Interviewer: The target is a response regulatory domain-containing protein from Oxalobacteraceae, possibly just one domain of it: MAESTQILLVEPEPMLRRTVAMTARSLGLSQVHEAASIEAARRMLRARAFHGAVIAVDCVGRGGERRYDLSLVDELRAGGAANGTIPIAIMAEQATAELLHELRDRRISRVILKPFRAKVLLETIEQFGAAGKPRPGLPQRPA

The starting binder is this antibody Fv: VH: QVQLVQSGAEVKKPGASVKVSCKAFGYNFLRAAIHWVRQAPGQGLEWVGWIFGYSGTTNYAQKFQGRVTMTRDTSISTAYMELSRLRSDDTAVYYCARTDPRTGVMSIWGQGTMVTVSS VL: DIQMTQSPSSVSASVGDRVTIACRASESISKKLNWYQQRPGKAPQLLIYAASTLQSGVPSRFSGSGSGTDFTLTINSLQPEDFATYYCQQNYSETRTFGGGTKLEIK

Predicted complex (target, then binder):
């Protein structure tokens, strides 16, 4: 049997996490592994390889202000194991200039805005499944 | 520009502990991991573990679990490796190495710290 | 842990020769295989990552190939500075492991 696309979803908010997971599963081609926290995500990342990750990055700063927590993205990339190079989409409430600047060299495949659009999420998930898979019967071409 | 500078050579007796430092220059210490790799005289490379600069999260090789502690001080961009209950076969050069955040590969290495354990 | 087996453990060769070094993983590591060069008394230097991608500044006479469990490093037209020890290293699992090394000697 062909292997299902393995997706890590990190979203602390329970109803949004469920809605995103249900939407991602509607393709029938992916298995979605839900994490409500960075700590749960770390355990899952240690336990298996994924084809891609969707990571919510909004958080609240010390003064109650909106901030972005990119620490899981950076930890995953810095660790450099099998999951260190997977495509990552982040979820955020706004695509501010600050966020886009912070994402510049973190190799992010997509920014998914909240409230998310199903088409955008599904396209993103499909791209995770397509990454690194050669076409049947075609040799890999050199540059 | 990117550089790792390690503390000087150490001579220790069996049963003691040693703490080696690795100071980072020229990159954002918080975004990268520091690996520790050792090499006994005339022997190959042996991975000890790594620490992530931002969170202090560590991963240790099983062989060193329980004897190694990796820490960092983010205010001075410095990683540390402490090895306890030293034995003569811990005599080695200890290297720190930084991963390239784009590839996850140990691309920048410190100069090494010789640790000699002898009675 | 994933064991990495290098062969040969040493090889003697002349300037201008072509040398191939093998590295085998105890389980599939996809293309998560790196090669390092270490000259005597020096820290290791990265040559190749992701099985076949040359690190910046590495001469084109070095090449790597393989995927899964079997990998090779090839050095075409050896130069005097290439006499060193070479290590493969996997970064597929969180616990990294190195091969035992291959010492490349003159003659």
């Amino acid at each position: 049997m062909a292997e299902s696309t393995q997706i890590l979803l990190v979203e602390p908010e329970p109803m949004l996490r469920r809605t995103v997971a249900m939407t991602a599963r509607s393709l029938g081609l992916s298995q979605v592994h839900e994490a409500a926290s960075i700590e749960a995500a770390r355990r899952m990342l240690r336990a298996r390889a994924f084809h891609g990750a969707v990571i919510a990055v909004d958080c609240v700063g010390r003064g109650g202000e909106r901030r972005y927590d990119l620490s899981l993205v950076d930890e995953l990339r810095a660790g450099g194991a099998a999951n260190g190079t997977i495509p990552i989409a982040i979820m955020a409430e706004q695509a501010t200039a600050e966020l886009l600047h912070e994402l510049r060299d973190r190799r992010i495949s997509r920014v998914i805005l909240k409230p998310f659009r199903a088409k955008v999420l599904l396209e993103t998930i499909e791209q995770f499944g397509a990454a690194g898979k050669p076409r049947p019967g075609l040799p890999q071409r050199p540059a | 520009q990117v550089q790792l500078v390690q503390s000087g050579a150490e001579v220790k007796k069996p049963g003691a502990s040693v703490k080696v430092s690795c100071k980072a220059f020229g990159y954002n210490f918080l975004r990268a991991a520091i690996h520790w790799v050792r090499q006994a005289p005339g022997q190959g490379l042996e991975w000890v573990g790594w620490i992530f600069g931002y969170s202090g999260t560590t991963n240790y090789a099983q062989k060193f679990q329980g004897r190694v502690t990796m820490t960092r001080d983010t205010s001075i961009s410095t990683a540390y490796m402490e090895l306890s209950r030293l034995r003569s076969d811990d005599t080695a050069v200890y290297y720190c190495a930084r991963t390239d955040p784009r590839t996850g590969v140990m691309s920048i290495w410190g100069q090494g710290t010789m640790v000699t354990v002898s009675s | 842990d994933i064991q990495m087996t290098q062969s040969p453990s040493s090889v003697s060769a002349s300037v201008g020769d072509r040398v191939t070094i093998a590295c085998r993983a105890s389980e599939s590591i996809s293309k998560k295989l790196n090669w390092y060069q270490q000259r005597p008394g020096k820290a290791p230097q990265l040559l190749i990552y992701a099985a076949s991608t040359l690190q910046s500044g590495v001469p084109s006479r070095f090449s790597g190939s393989g995927s899964g469990t079997d990998f090779t490093l090839t050095i075409n037209s050896l130069q005097p500075e290439d006499f060193a020890t070479y290590y493969c290293q996997q970064n597929y699992s969180e616990t990294r492991t190195f091969g035992g090394g291959t010492k490349l000697e003159i003659k």

Where is the site?

Designer: It centers on a largely helical stretch from Ser71 to Thr85, flanked by a helix bearing Arg42 and Arg46 and a loop from Asp105 to Arg107. All structures and binding outcomes here are computed predictions, not laboratory measurements. Binder residues carry VH or VL, the others are the target's, and numbering is sequential along each chain.

Interviewer: What does VH R102D do in CDR-H3?

Designer: It makes a far poorer predicted binder. The arginine's backbone hydrogen-bonds to Arg107, whereas the aspartate variant cannot be placed reliably. A negative charge may be unwelcome here, but that backbone contact doesn't explain why.

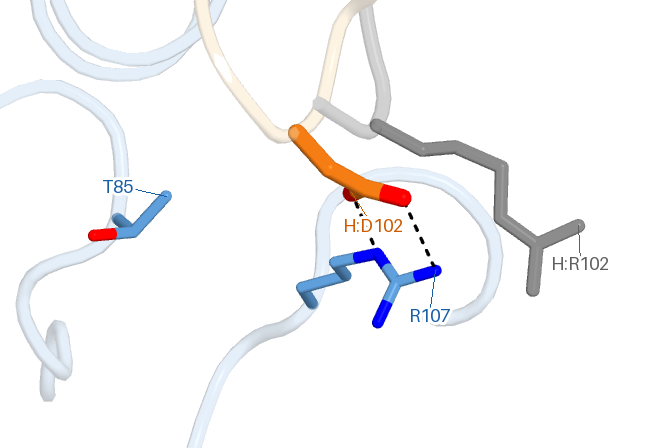
VH R102D, with the old side chain in gray, the new one in orange, and target Thr85 and Arg107 in blue. Dashes in these pictures mark polar contacts in a single prediction; the text follows the consensus of the predictions, so the two can differ.

Interviewer: And VL Y92G, in CDR-L3?

Designer: That is predicted to destabilize the complex severely. The tyrosine rests against Ala82, and their backbones share a hydrogen bond. With glycine, no dependable arrangement emerges, perhaps because it removes the packing and loosens the loop.

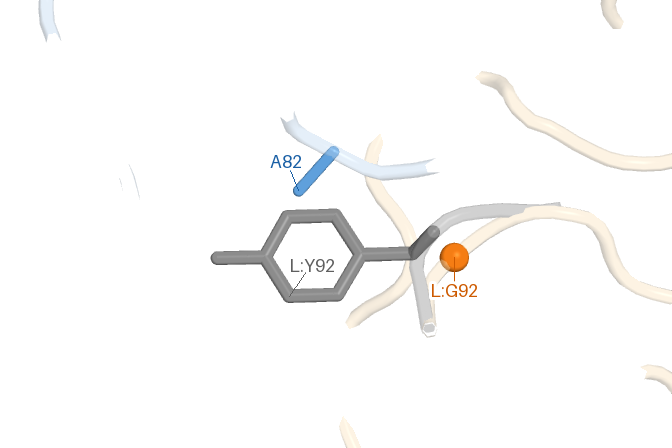
VL Y92G beside target Ala82.

Interviewer: How do VH S55E and T57D fare together in CDR-H2?

Designer: The variant is a much poorer predicted binder. The serine hydrogen-bonds to Glu75 and the threonine lies against it; after replacement, the binding geometry is uncertain. Two acids near a glutamate plausibly repel it, though their separate effects are unknown.

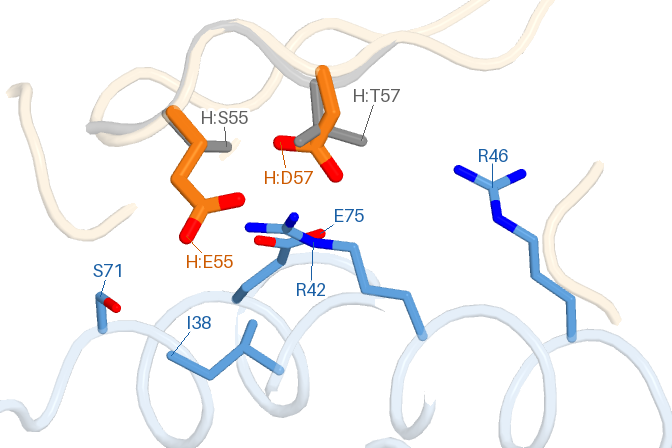
VH S55E and T57D laid onto the incumbent's pose, with target Ile38, Arg42, Arg46, Ser71 and Glu75.

Interviewer: What about VH R31Q, in CDR-H1?

Designer: Strong destabilization is predicted. The arginine forms a salt bridge with Asp74 and touches Arg106 despite their like charges. Neutral glutamine cannot keep that bridge, which may be why the variant has no trustworthy placement.

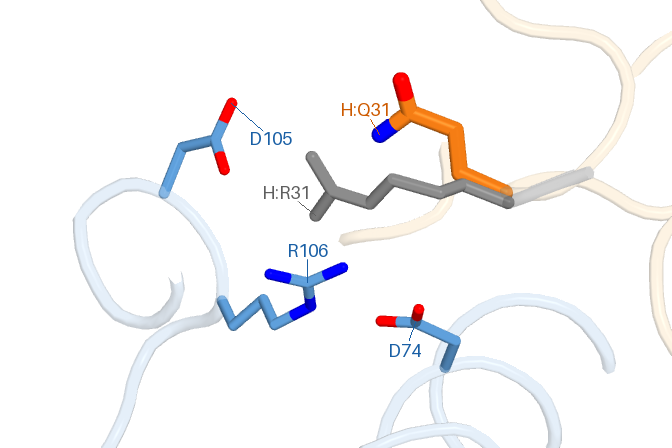
VH R31Q laid onto the incumbent's pose, with target Asp74, Asp105 and Arg106.

Interviewer: And VH R31P at the same position?

Designer: It too is a far poorer predicted binder, so the starting design remains the incumbent. Its contacts cannot be assigned with confidence. Proline constrains the backbone, but losing the positive charge beside Asp74 is the likely common cause for both replacements.

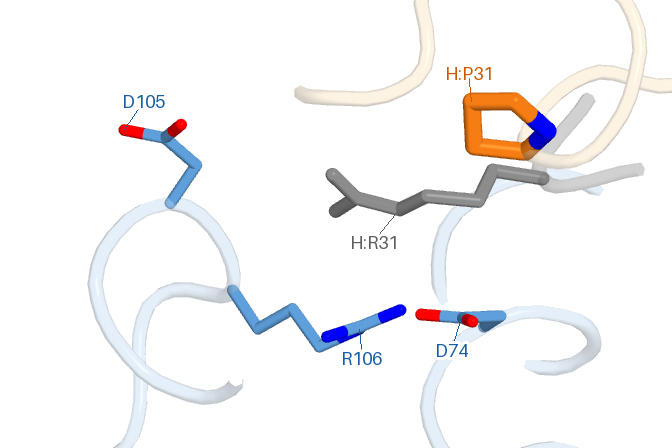
VH R31P with target Asp74, Asp105 and Arg106.

Interviewer: What happens with VL E94Y, in CDR-L3?

Designer: It is predicted to stabilize the complex greatly and becomes the incumbent. Glutamate contacts Arg46 and Ala81; tyrosine lies against Leu45, Arg46 and Gly80. A broad ring seems to suit the leucine and the arginine's long side chain, even though VL Asn91 loses its hydrogen bond to the Gly80 backbone.

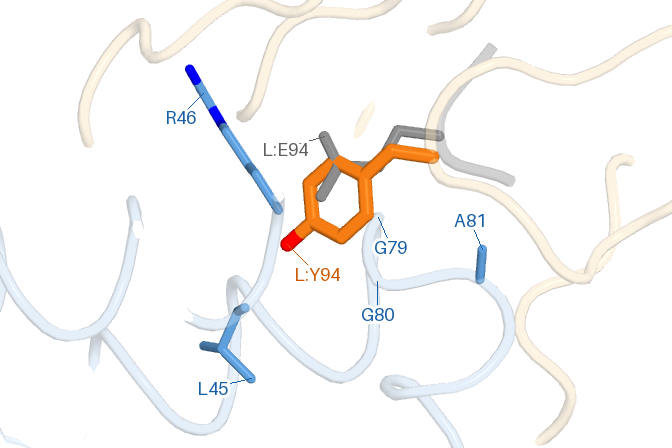
VL E94Y with target Leu45, Arg46, Gly79, Gly80 and Ala81.

Interviewer: How about VH A32S in CDR-H1 with VH Y54G in CDR-H2?

Designer: Together they give a better predicted binder, and both carry forward. Serine, like alanine, only grazes Ala78, while glycine gives up the tyrosine's contact with Ser71. VH Thr57 gains a hydrogen bond to Glu75, and VH Arg102 loses its bond to Arg107. Glycine may let CDR-H2 settle differently, but neither replacement can be credited alone.

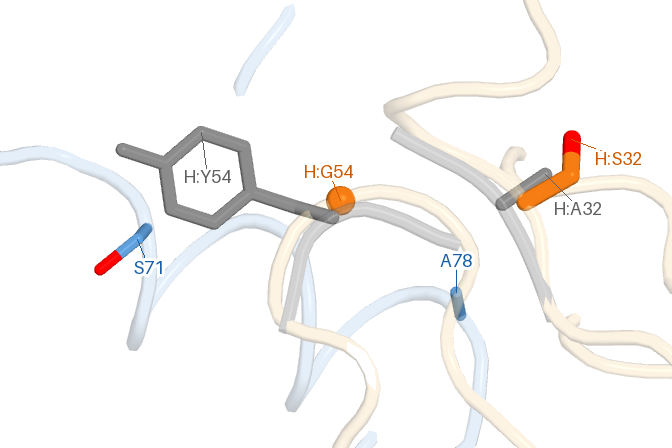
VH A32S and Y54G with target Ser71 and Ala78.

Interviewer: What if VH S55E is paired with VL R96Y, in CDR-L3?

Designer: The pair is predicted to destabilize the complex. Glutamate trades the serine's hydrogen bond to Glu75 for contact with Ser71. The arginine bonds to the Gly79 backbone and leans on Ala81, while tyrosine scarcely reaches either. VL Tyr94 gains a bond to the Gly80 backbone and contact with Ala81, apparently too little compensation. Either replacement could be responsible.

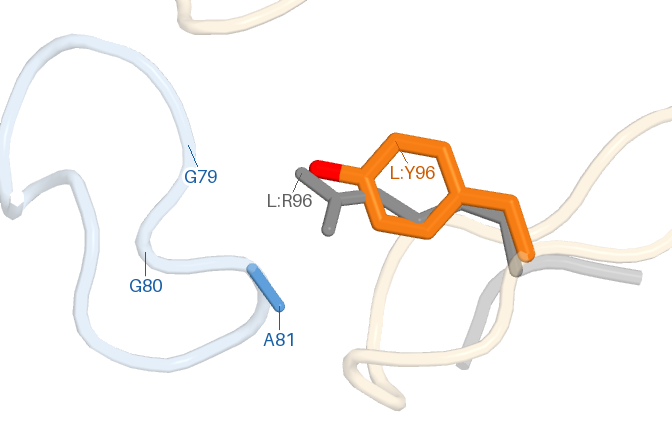
VL R96Y with target Gly79, Gly80 and Ala81.

Interviewer: Back in CDR-H3, what does VH R102S do?

Designer: Predicted binding is essentially unchanged, and the incumbent stays. Its arginine now only brushes Arg107, while serine makes a backbone hydrogen bond there. The long positive side chain looks dispensable in this background, suggesting that the earlier penalty has more to do with aspartate itself.

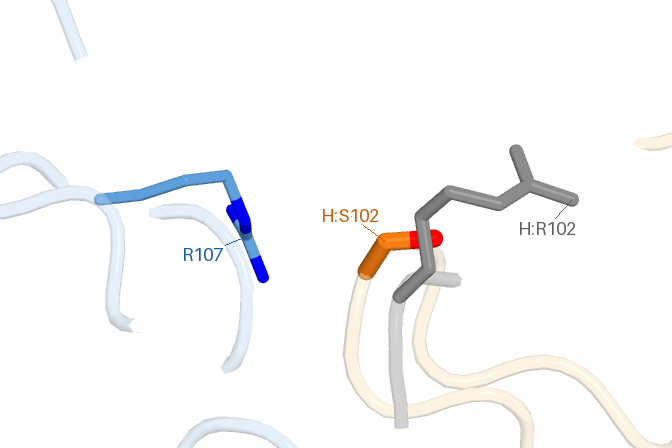
VH R102S beside target Arg107.

Interviewer: And VL K32Y, in CDR-L1?

Designer: This variant is a poorer predicted binder. Both residues hydrogen-bond to Thr85, and tyrosine adds contact with Ala82, while VL Tyr94 shifts from Gly80 to Ala81. That shift or the lost charge might matter; the contacts don't settle it.

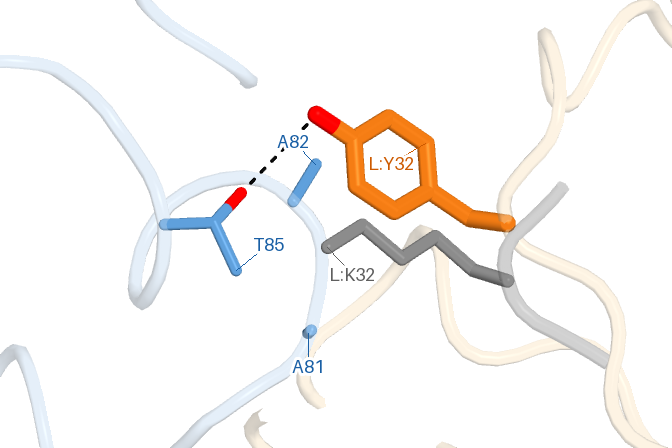
VL K32Y with target Ala81, Ala82 and Thr85.

Interviewer: What comes of VH A33V, in CDR-H1?

Designer: The complex is predicted to be about as stable, so alanine stays. Both side chains sit against Ala78, and valine's extra bulk appears tolerated without adding anything.

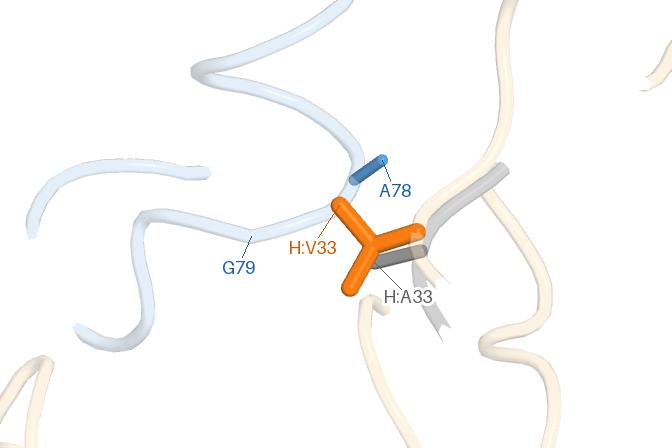
VH A33V with target Ala78 and Gly79.

Interviewer: How does VH T99R fare in CDR-H3?

Designer: It is predicted to destabilize the complex sharply. Threonine hydrogen-bonds to the Ala78 backbone. Arginine keeps that bond, adds one to the Arg77 backbone and presses against Ala78 and Gly80, while VL Tyr94 again moves from Gly80 to Ala81. Accommodating a large charged group may cost more than the added contacts repay.

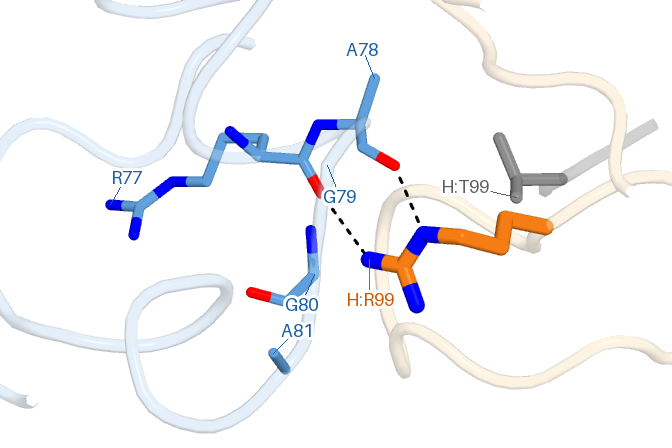
VH T99R with the target stretch from Arg77 to Ala81.

Interviewer: What about VH F52H with VH T58E, in CDR-H2?

Designer: They make a poorer predicted binder. Phenylalanine spans Asp74, Glu75 and Ala78, but the smaller, more polar histidine misses Ala78. VH position 58 hardly meets Arg46 with either residue. Lost nonpolar packing is a plausible cause, though the added acid cannot be excluded.

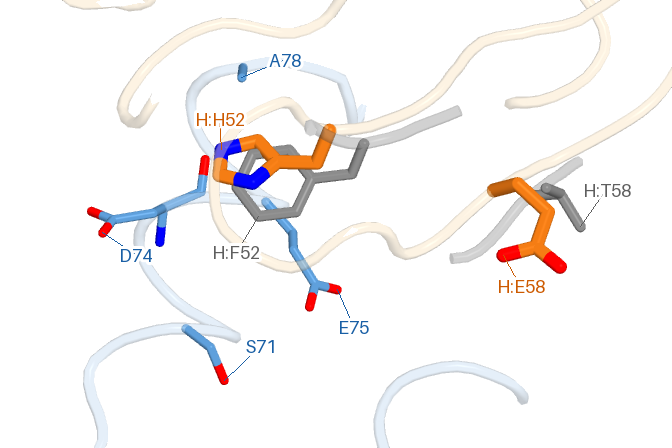
VH F52H and T58E with target Ser71, Asp74, Glu75 and Ala78.

Interviewer: And VH D100S, in CDR-H3?

Designer: That is predicted to stabilize the complex, and it is kept. Aspartate has no consistent target contact, and serine only skims Arg77 and Ala78. However, VH Pro101 now meets Arg77 and VH Arg102 regains its backbone bond to Arg107, while VH Ala33 loses contact with Ala78 and VH Thr57 its bond to Glu75. The benefit is probably indirect, with a small neutral residue letting the loop seat better.

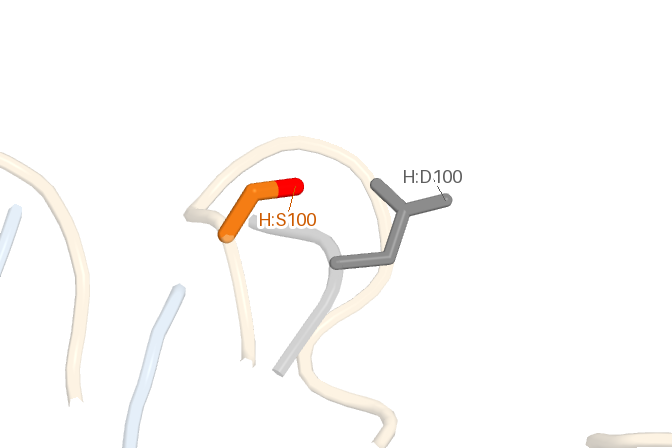
VH D100S, with no target residue near enough to be drawn.

Interviewer: Which design is best overall?

Designer: The one combining VL E94Y with VH A32S, Y54G and D100S is a far better predicted binder than the start, with a confidently modelled interface: VH: QVQLVQSGAEVKKPGASVKVSCKAFGYNFLRSAIHWVRQAPGQGLEWVGWIFGGSGTTNYAQKFQGRVTMTRDTSISTAYMELSRLRSDDTAVYYCARTSPRTGVMSIWGQGTMVTVSS VL: DIQMTQSPSSVSASVGDRVTIACRASESISKKLNWYQQRPGKAPQLLIYAASTLQSGVPSRFSGSGSGTDFTLTINSLQPEDFATYYCQQNYSYTRTFGGGTKLEIK

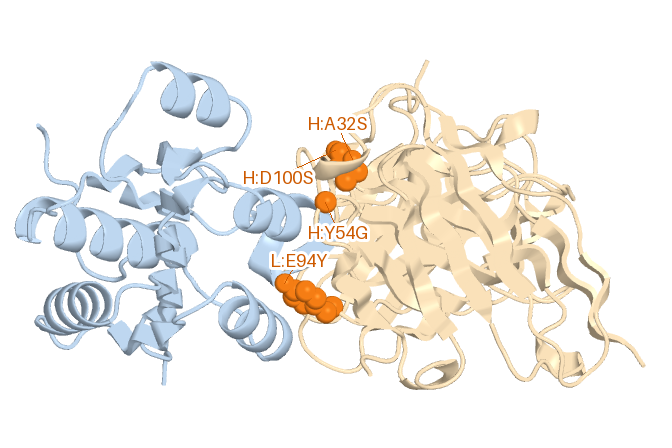
The whole final complex, with the target pale blue, the binder pale orange and side chains differing from the start as orange spheres.

Interviewer: What does this target want from a binder?

Designer: The predictions favor arginine at VH 31, which bridges Asp74 and Asp105 in the final model, and tyrosines at VL 92, against Ala82, and VL 94, against Leu45, Arg46 and Gly80. They favor compact threonine at VH 99, bonding to the Ala78 backbone, lysine at VL 32 by Thr85, and small, neutral serine at VH 100.

Paired replacements give less certain support for phenylalanine at VH 52, serine at VH 55 beside Glu75, arginine at VL 96 reaching the Gly79 backbone, and VH Ser32 with VH Gly54.

The predictions disfavor acids at VH 100, VH 102 and VL 94, and probably those facing Glu75, along with glycine at VL 92. They also argue against arginine at VH 99 and tyrosine at VL 32, where extra contacts come with poorer predicted binding.